# Design review: a minibinder against nitrobenzene nitroreductase

Target, nitrobenzene nitroreductase from Pseudomonadota: MPTSPFIDDLIRDRRAKRGFLDQPVSIEMVKDILSAAKYAPSSSNTQPWRCYVITGEARERITTAAVEAYRAAPEGLPPEYPFFPQPLHEPYATRFNSFRGQLGDALGIPRSDITLRRRDVERQFRFFDAPVGLIFTMDRRLEWASFICYGCFLQNIMLAAKGRGLDTCTQVFWSMQHPVLRTELNLPDDQMVVAGMSLGWADNSLPENQMSISKMELEEFTTFVHE

Starting binder, 88 residues: GEISIEKYLEYYLQIMGQAANSPEQKRIIEKMEKLLKRVRKNGLNKDPKVRKEMRKLFDEFKKAYNKSSGGGYSFDLFIADPFLSQTI

Structure prediction before any mutation:
């Protein structure tokens, strides 16, 4: 039987990793990843992405500010764009709740433990302790099709990292931190925060990095129309 | 710049609308909806008295939610619970 293409293995093996080793990632590796990722398609080649690579002292300063802002307002801040409709309807609500339960179990966070839940949010605002944080912005005047293009770019980064033995976690949650990011990165007013991404060497000993995430069967999302 | 009171009101109404399960909570939502209307009509996006009123209504909703949930699941937990899954 023929083996699956290498690219299919990368697609299947790439998982969001939520904890990283204290092991550096060279700037050359980050440049190589981004140089590959820039070949993502975009509508009329408009390339709507801007990327900020955050390391070293800047990483410490920005993550400290983000954690402090979260502690001051644990209900969060209005994000640059809504994450989900209100209410989240079926079948997405069941899928959301199933994943949340699975992640909570892996993290050992009981539903009733507000202290541990808030500590995990703080961990998210430290890029899960990854040595490299990425922040992505887009001109706020662009429309929905630019988000499709952005998804292609983000997935290219994730796959290019995976192919080099690195792992990632894409975090739309960073959009809530747009005031901190605007100040710390001197973002132009016309740039909105789309997402962040943790990048590093995953700690695969962590239970949250060992989760088995089910996917829909082909027939659940695919309709063949021949006639 | 500073996030406007209108943006905060929209955000808080979204959270409260997702959570509401009692008539008391719904009455607080109605008060906050009226406050949003007043802010929009009168250009009150920077008024500190309105910000304080907004915060008071949000805190009242929290108390009403905590009372109706039977003590085992707080509004703080309701807010924090979805934050676990805001990753891709």
């Amino acid at each position: 039987m023929p083996t699956s293409p290498f690219i299919d293995d990368l697609i299947r093996d790439r998982r969001a990793k939520r904890g990283f080793l204290d092991q550096p990632v060279s700037i050359e590796m980050v440049k190589d990843i981004l140089s590959a990722a820039k070949y993502a398609p975009s509508s009329s080649n408009t390339q709507p992405w801007r990327c900020y690579v955050i390391t070293g002292e800047a990483r410490e300063r920005i993550t400290t500010a983000a954690v402090e802002a979260y502690r001051a307002a644990p209900e969060g801040l209005p994000p640059e764009y809504p994450f989900f409709p209100q209410p989240l309807h079926e079948p997405y609500a069941t899928r959301f709740n199933s994943f949340r339960g699975q992640l909570g179990d892996a993290l050992g966070i009981p539903r009733s433990d507000i202290t541990l839940r808030r500590r995990d949010v703080e961990r998210q605002f430290r890029f899960f302790d990854a040595p490299v944080g990425l922040i992505f912005t887009m001109d706020r005047r662009l429309e929905w099709a630019s988000f499709i293009c952005y998804g292609c770019f983000l997935q290219n980064i994730m796959l290019a990292a995976k192919g080099r033995g690195l792992d990632t976690c894409t975090q739309v949650f960073w959009s809530m931190q747009h005031p901190v990011l605007r100040t710390e990165l001197n973002l132009p007013d016309d740039q909105m925060v789309v997402a962040g991404m943790s990048l590093g060497w995953a700690d695969n000993s962590l239970p949250e990095n060992q989760m088995s995430i089910s996917k829909m069967e082909l027939e659940e999302f695919t309709t063949f129309v021949h006639e | 710049g500073e996030i406007s009171i209108e943006k905060y009101l929209e955000y808080y109404l979204q959270i409260m609308g997702q959570a509401a399960n009692s008539p008391e909570q719904k009455r607080i939502i109605e008060k906050m909806e009226k406050l949003l209307k007043r802010v929009r009509k009168n250009g009150l996006n920077k008024d500190p008295k309105v910000r304080k009123e907004m915060r008071k209504l949000f805190d009242e909703f929290k108390k009403a939610y905590n009372k109706s949930s039977g003590g085992g699941y707080s509004f703080d937990l309701f807010i924090a619970d979805p934050f676990l899954s805001q990753t891709i």

The site combined a target loop running from Glu75 to Leu88, an arginine-rich helical region (Arg100, Arg117, Arg118), and a hydrophobic surface including Phe96, Val172 and Phe173. The binder's first helix lay along the loop, while its fourth helix and tail met the other two regions.

All structures here were modeled, so every effect on binding is a prediction rather than a measurement. Each variant was compared with the baseline, the best design up to that point.

## Helix 1 and the tail

The first variant carried Gln14Glu, at a binder residue that packed against target Gln86. It ranked far worse, and no reliable binding pose emerged. Glutamate is nearly the same shape as glutamine, so the likely cause was the negative charge or the loss of the amide's hydrogen-bond donor.

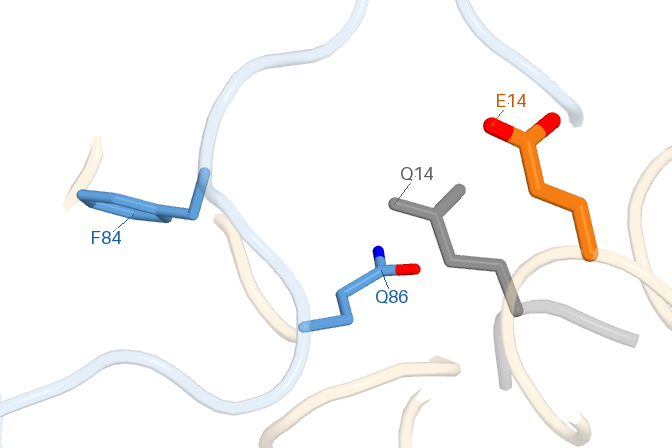
Gln14Glu beside target Phe84 and Gln86, with the old side chain in gray, the new one in orange and target residues in blue. Here and below, any dashes link polar atoms that lie close in one sampled model; the text goes by what most predictions agree on, which may be fewer bonds.

Gln18Leu, Gly71Asp and Gln86Met came together. Binder Gln18 had touched target Gln86, Gly71 had no stable partner, and binder Gln86 had rested on target Phe83 and Phe173 with a backbone hydrogen bond to Val172. Predicted affinity increased, and this became the baseline. Leu18 now met target Phe84 and Leu88, while Met86 kept the backbone bond and lay against target Phe83, Phe84 and Val172. Asp71 found no lasting contact. Better hydrophobic matching plausibly explained the gain, though no substitution was tested alone.

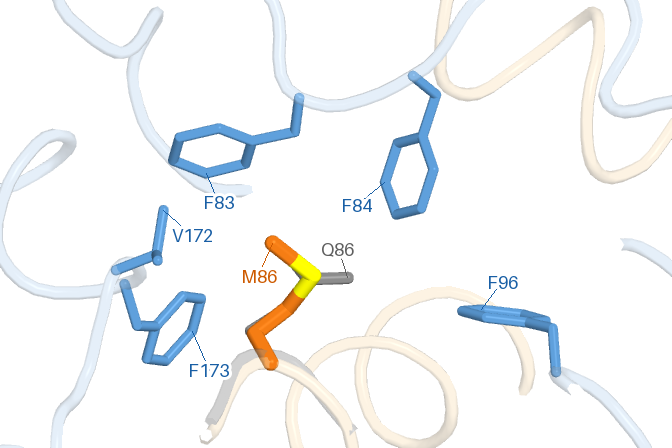
Gln86Met among target Phe83, Phe84, Phe96, Val172 and Phe173.

Lys7Ala shortened a binder side chain lying against target Pro78. It was predicted to be harmless but brought no gain, so lysine stayed. Alanine still reached Pro78, suggesting that the long, charged side chain added little.

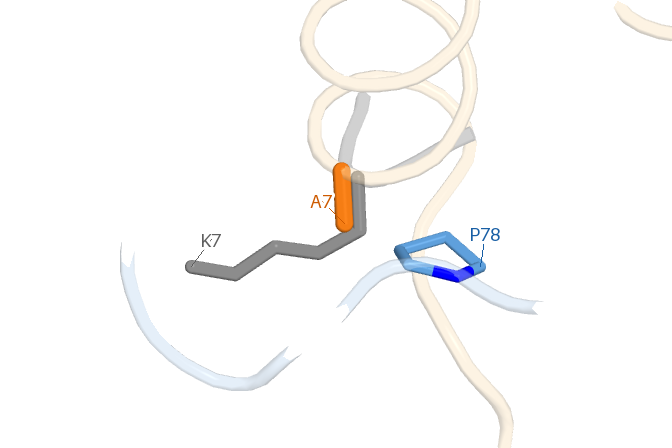
Lys7Ala next to target Pro78.

The next variant combined Tyr11Ser, Leu13Phe and Ser85Asn. Binder Tyr11 had hydrogen-bonded to the backbone of target Glu75 and covered Gly76 through Pro79 as well as Met176. Leu13 had grazed target Gln86, and Ser85 had touched target Phe99. Predicted affinity fell sharply, leaving no dependable pose. Losing the broad tyrosine contact was the likeliest cause, but the other substitutions may have contributed.

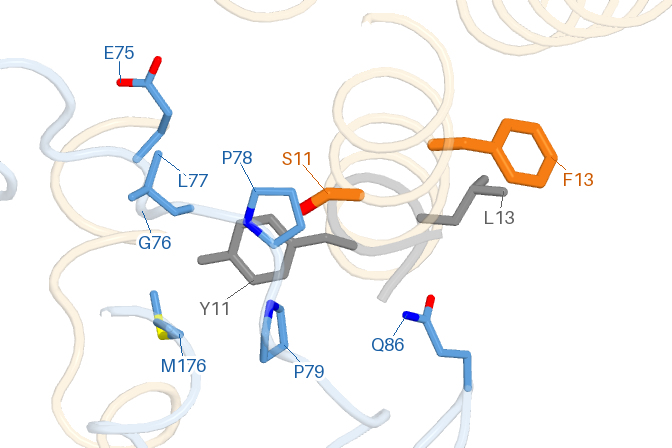
Tyr11Ser and Leu13Phe with target Glu75 through Pro79, Gln86 and Met176.

## The arginine-rich region and the target loop

Asp71Thr, Asp81Ala and Leu84Tyr were made together. On the binder, Asp71 had no regular partner, Asp81 formed salt bridges with target Arg100 and Arg117, and Leu84 only brushed target Gln124. The variant ranked far worse. Tyr84 reached target Leu103, Leu107 and Asp120 and hydrogen-bonded to Arg117, but Ala81 hardly met either arginine, and Thr71 remained unengaged. The lost salt bridges may have outweighed the new packing.

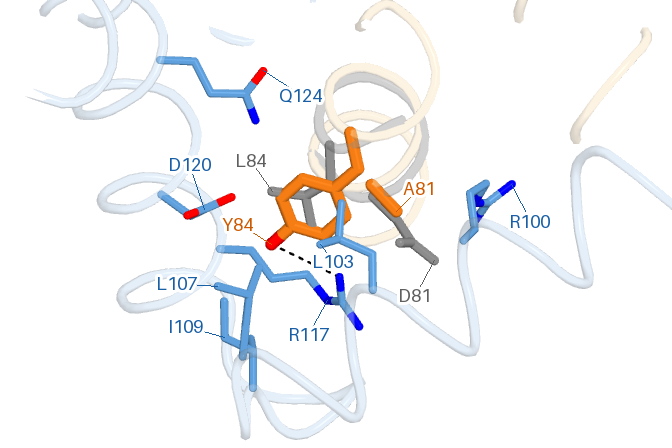
Leu84Tyr and Asp81Ala near target Arg100, Leu103, Leu107, Arg117 and Asp120.

Leu77Asn replaced a binder leucine that sat against target Ser112 and Ile114. It was predicted to be helpful and joined the baseline. Asn77 still contacted Ile114 and added packing and a hydrogen bond with target Arg117. Elsewhere, binder Lys62 gained a salt bridge to target Glu75. An amide probably suited this charged surface because it could accept a hydrogen bond that leucine could not.

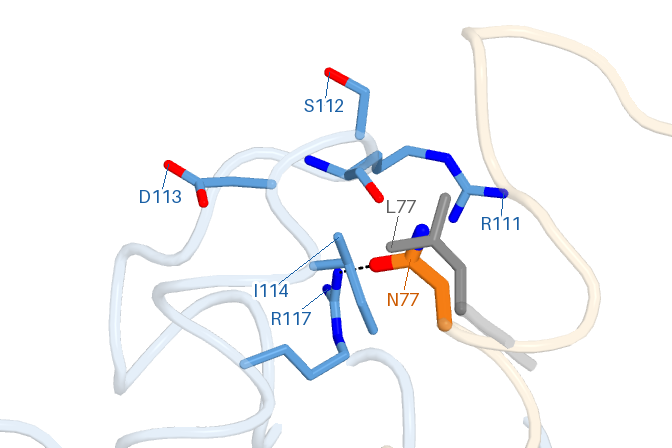
Leu77Asn beside target Ser112, Ile114 and Arg117.

Another variant carried Tyr8His, Leu13Ile and Gly72Asp. Binder Tyr8 had covered target Leu77 and Pro78, while Leu13 and Gly72 had only skimmed target Gln86 and Ser112, respectively. Predicted affinity decreased greatly. His8 retained only Pro78, the other two positions remained marginal, and binder Lys7 and Gln14 lost contacts with the target loop. A loosened helix 1 could explain this, although no single substitution could be blamed.

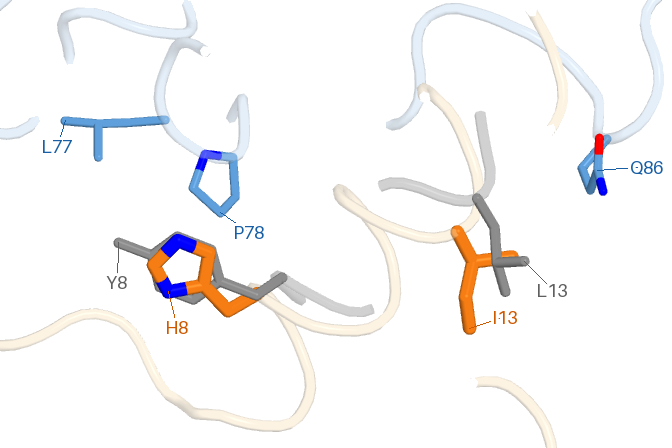
Tyr8His and Leu13Ile with target Leu77, Pro78 and Gln86.

Asp76Ala altered a binder residue that touched target Ile114 and formed a salt bridge with Arg118. This variant ranked worse. Alanine kept the Ile114 contact, but the salt bridge disappeared, as did the hydrogen bond from binder Asn77 to target Arg117. The carboxylate likely both paired with Arg118 and helped position its neighbor.

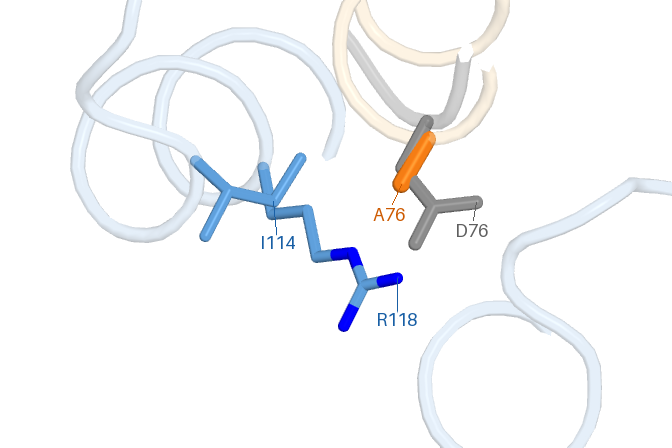
Asp76Ala beside target Ile114 and Arg118.

Tyr11Val, Asp76Ser and Met86Ile touched three regions at once. Binder Tyr11 had spanned the target loop, Asp76 had paired with target Arg118, and Met86 had nestled against target Phe83, Phe84 and Val172. The combination was predicted to be very harmful, and the model could not place the binder with confidence. Removing both an aromatic ring and a salt bridge may have been enough, so the effect of Ile86 remained unknown.

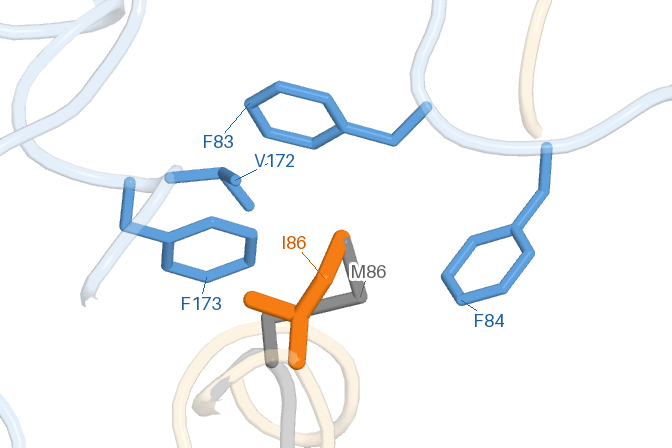
Met86Ile with target Phe83, Phe84, Val172 and Phe173.

## Helix 4 and its surroundings

Leu84Met changed a binder residue with no persistent target contact in this baseline. Predicted affinity decreased. Methionine found no stable partner either, and the salt bridge between binder Lys62 and target Glu75 was lost. The local contacts did not explain the result.

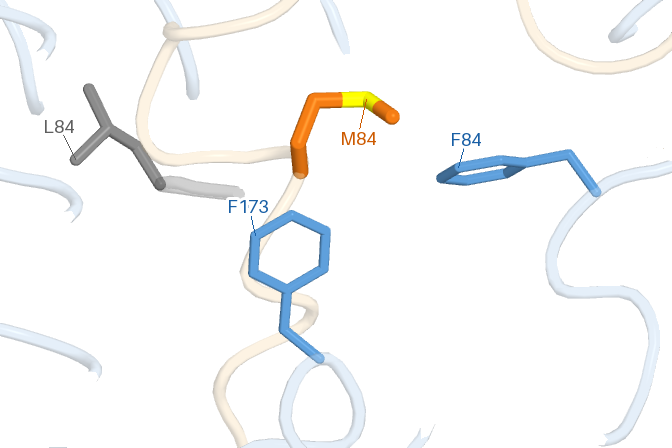
Leu84Met near target Phe84 and Phe173, with the old binder laid onto the new pose.

Ile29Ser, Gly72Arg and Phe83Lys followed. Binder Ile29 and Gly72 had lightly touched target Gln86 and Ser112, respectively, and binder Phe83 had no consistent contact in this baseline. The variant ranked far worse. Lys83 met target Phe96 but sat close to the like-charged Arg100, Arg72 grazed target Arg111 and Ser112, and Ser29 held no contact. Hydrogen bonds from binder Tyr73 to Arg100 and Asn77 to Arg117 vanished. Charge repulsion was a plausible cause, though Ile29Ser may also have weakened the binder's fold.

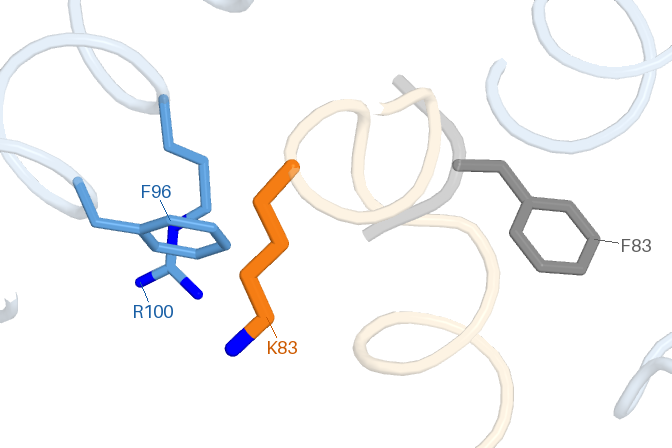
Phe83Lys beside target Phe96 and Arg100, with the old binder laid onto the new pose.

## The target loop and the tail

Tyr11Arg, Leu13Ser and Ile88Asn were combined next. Binder Tyr11 had covered the target loop, Leu13 had brushed target Gln86, and Ile88 had packed on target Thr170 and shared a backbone hydrogen bond with it. Predicted affinity dropped steeply, with no trustworthy pose. This echoed the other variants lacking Tyr11 and suggested a need for its ring, although each had also carried other substitutions.

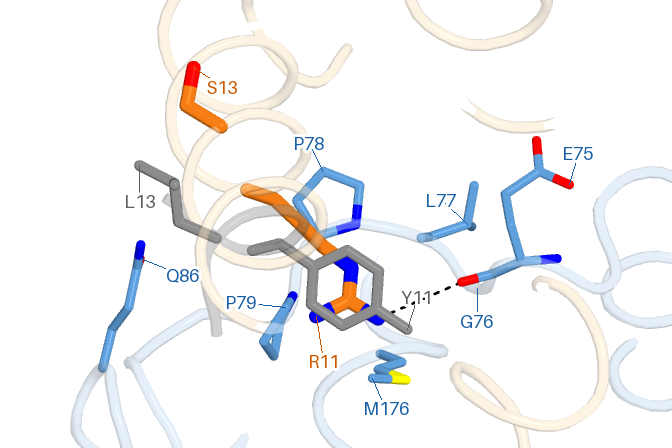
Tyr11Arg and Leu13Ser with target Glu75 through Pro79, Gln86 and Met176.

## Helix 4 around Phe96 and Arg100

Phe83His replaced the binder phenylalanine that lacked a settled partner in the baseline. It ranked about the same and was not kept. His83 packed against target Phe96 and Arg100, as lysine had. A mostly uncharged ring may have been tolerated there because it avoided repelling the arginine.

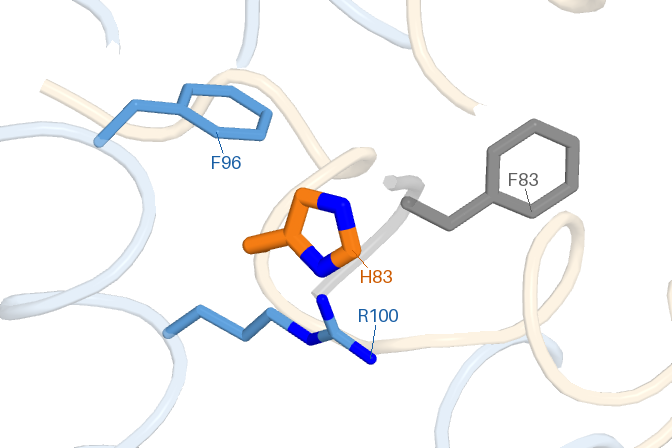
Phe83His beside target Phe96 and Arg100, with the old binder laid onto the new pose.

Ser85Ile enlarged a binder residue that had no steady contact in this baseline. Predicted affinity was essentially unchanged, and serine stayed. Isoleucine reached target Phe96, Phe99 and Arg100, so added contact did not by itself improve a design.

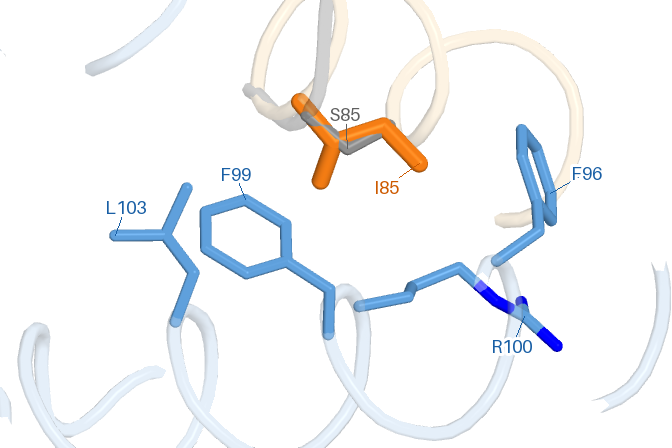
Ser85Ile among target Phe96, Phe99, Arg100 and Leu103.

Asp81Tyr replaced the binder aspartate bridging target Arg100 and Arg117. It was predicted to be harmful. Tyrosine packed against both arginines and Gly104 and hydrogen-bonded to Arg117, but the salt bridges were gone, along with binder Asn77's hydrogen bond to Arg117. As with the variant containing Ala81, negative charge appeared to matter more than packing.

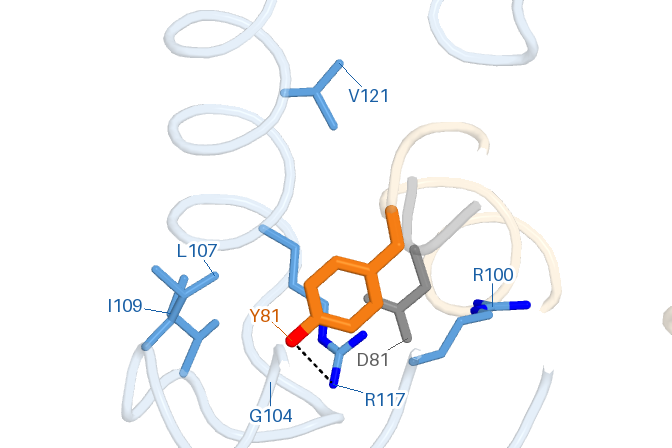
Asp81Tyr near target Arg100, Gly104 and Arg117.

Pro82Leu changed a binder proline that had no sustained target contact in the baseline. The variant ranked better and was adopted. Leu82 settled against target Phe84, Phe96 and Phe173, while binder Phe83 and Leu84 gained contacts with target Gly76 and Val121, respectively. Leucine probably filled the aromatic pocket better, and removing proline may also have eased the helix backbone.

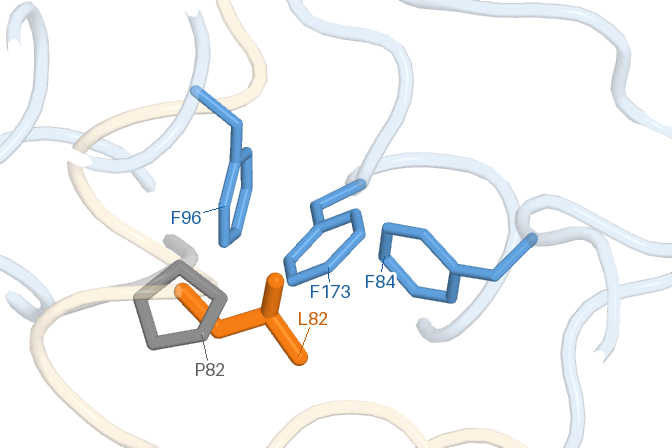
Pro82Leu among target Phe84, Phe96 and Phe173.

## What this target wants from a binder

The best design carried Gln18Leu, Gly71Asp, Leu77Asn, Pro82Leu and Gln86Met. It ranked far better than the start, with a confidently predicted interface.

Final binder: GEISIEKYLEYYLQIMGLAANSPEQKRIIEKMEKLLKRVRKNGLNKDPKVRKEMRKLFDEFKKAYNKSSGDGYSFDNFIADLFLSMTI

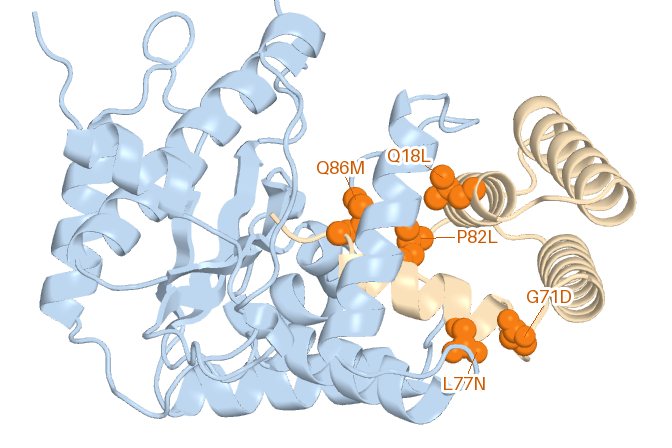
The final complex, with the target in pale blue, the binder in pale orange and side chains that differ from the start as orange spheres.

Along the target loop, the predictions favored keeping binder Tyr8, Tyr11 and a neutral Gln14, though only position 14 was tested alone. Against the target's phenylalanines, they favored hydrophobic side chains: Leu82 on its own evidence, and Leu18 and Met86 as part of a group. Binder Phe83 and Leu84 added packing in the final model, while Thr87 and Ile88 hydrogen-bonded to target Arg18 and Thr170, respectively.

Facing the arginines, the predictions favored carboxylates at binder positions 76 and 81 and a hydrogen-bonding amide at 77. Asp71 also paired with target Arg111 in the final model, but its contribution was never isolated. Positions 7, 83 and 85 each tolerated a substitution without benefit.

The predictions argued against glutamate at 14, methionine at 84, and trading away the salt bridges at 76 or 81, even for more packing. Less directly, they disfavored replacing Tyr11 or placing positive charge beside the target's arginines.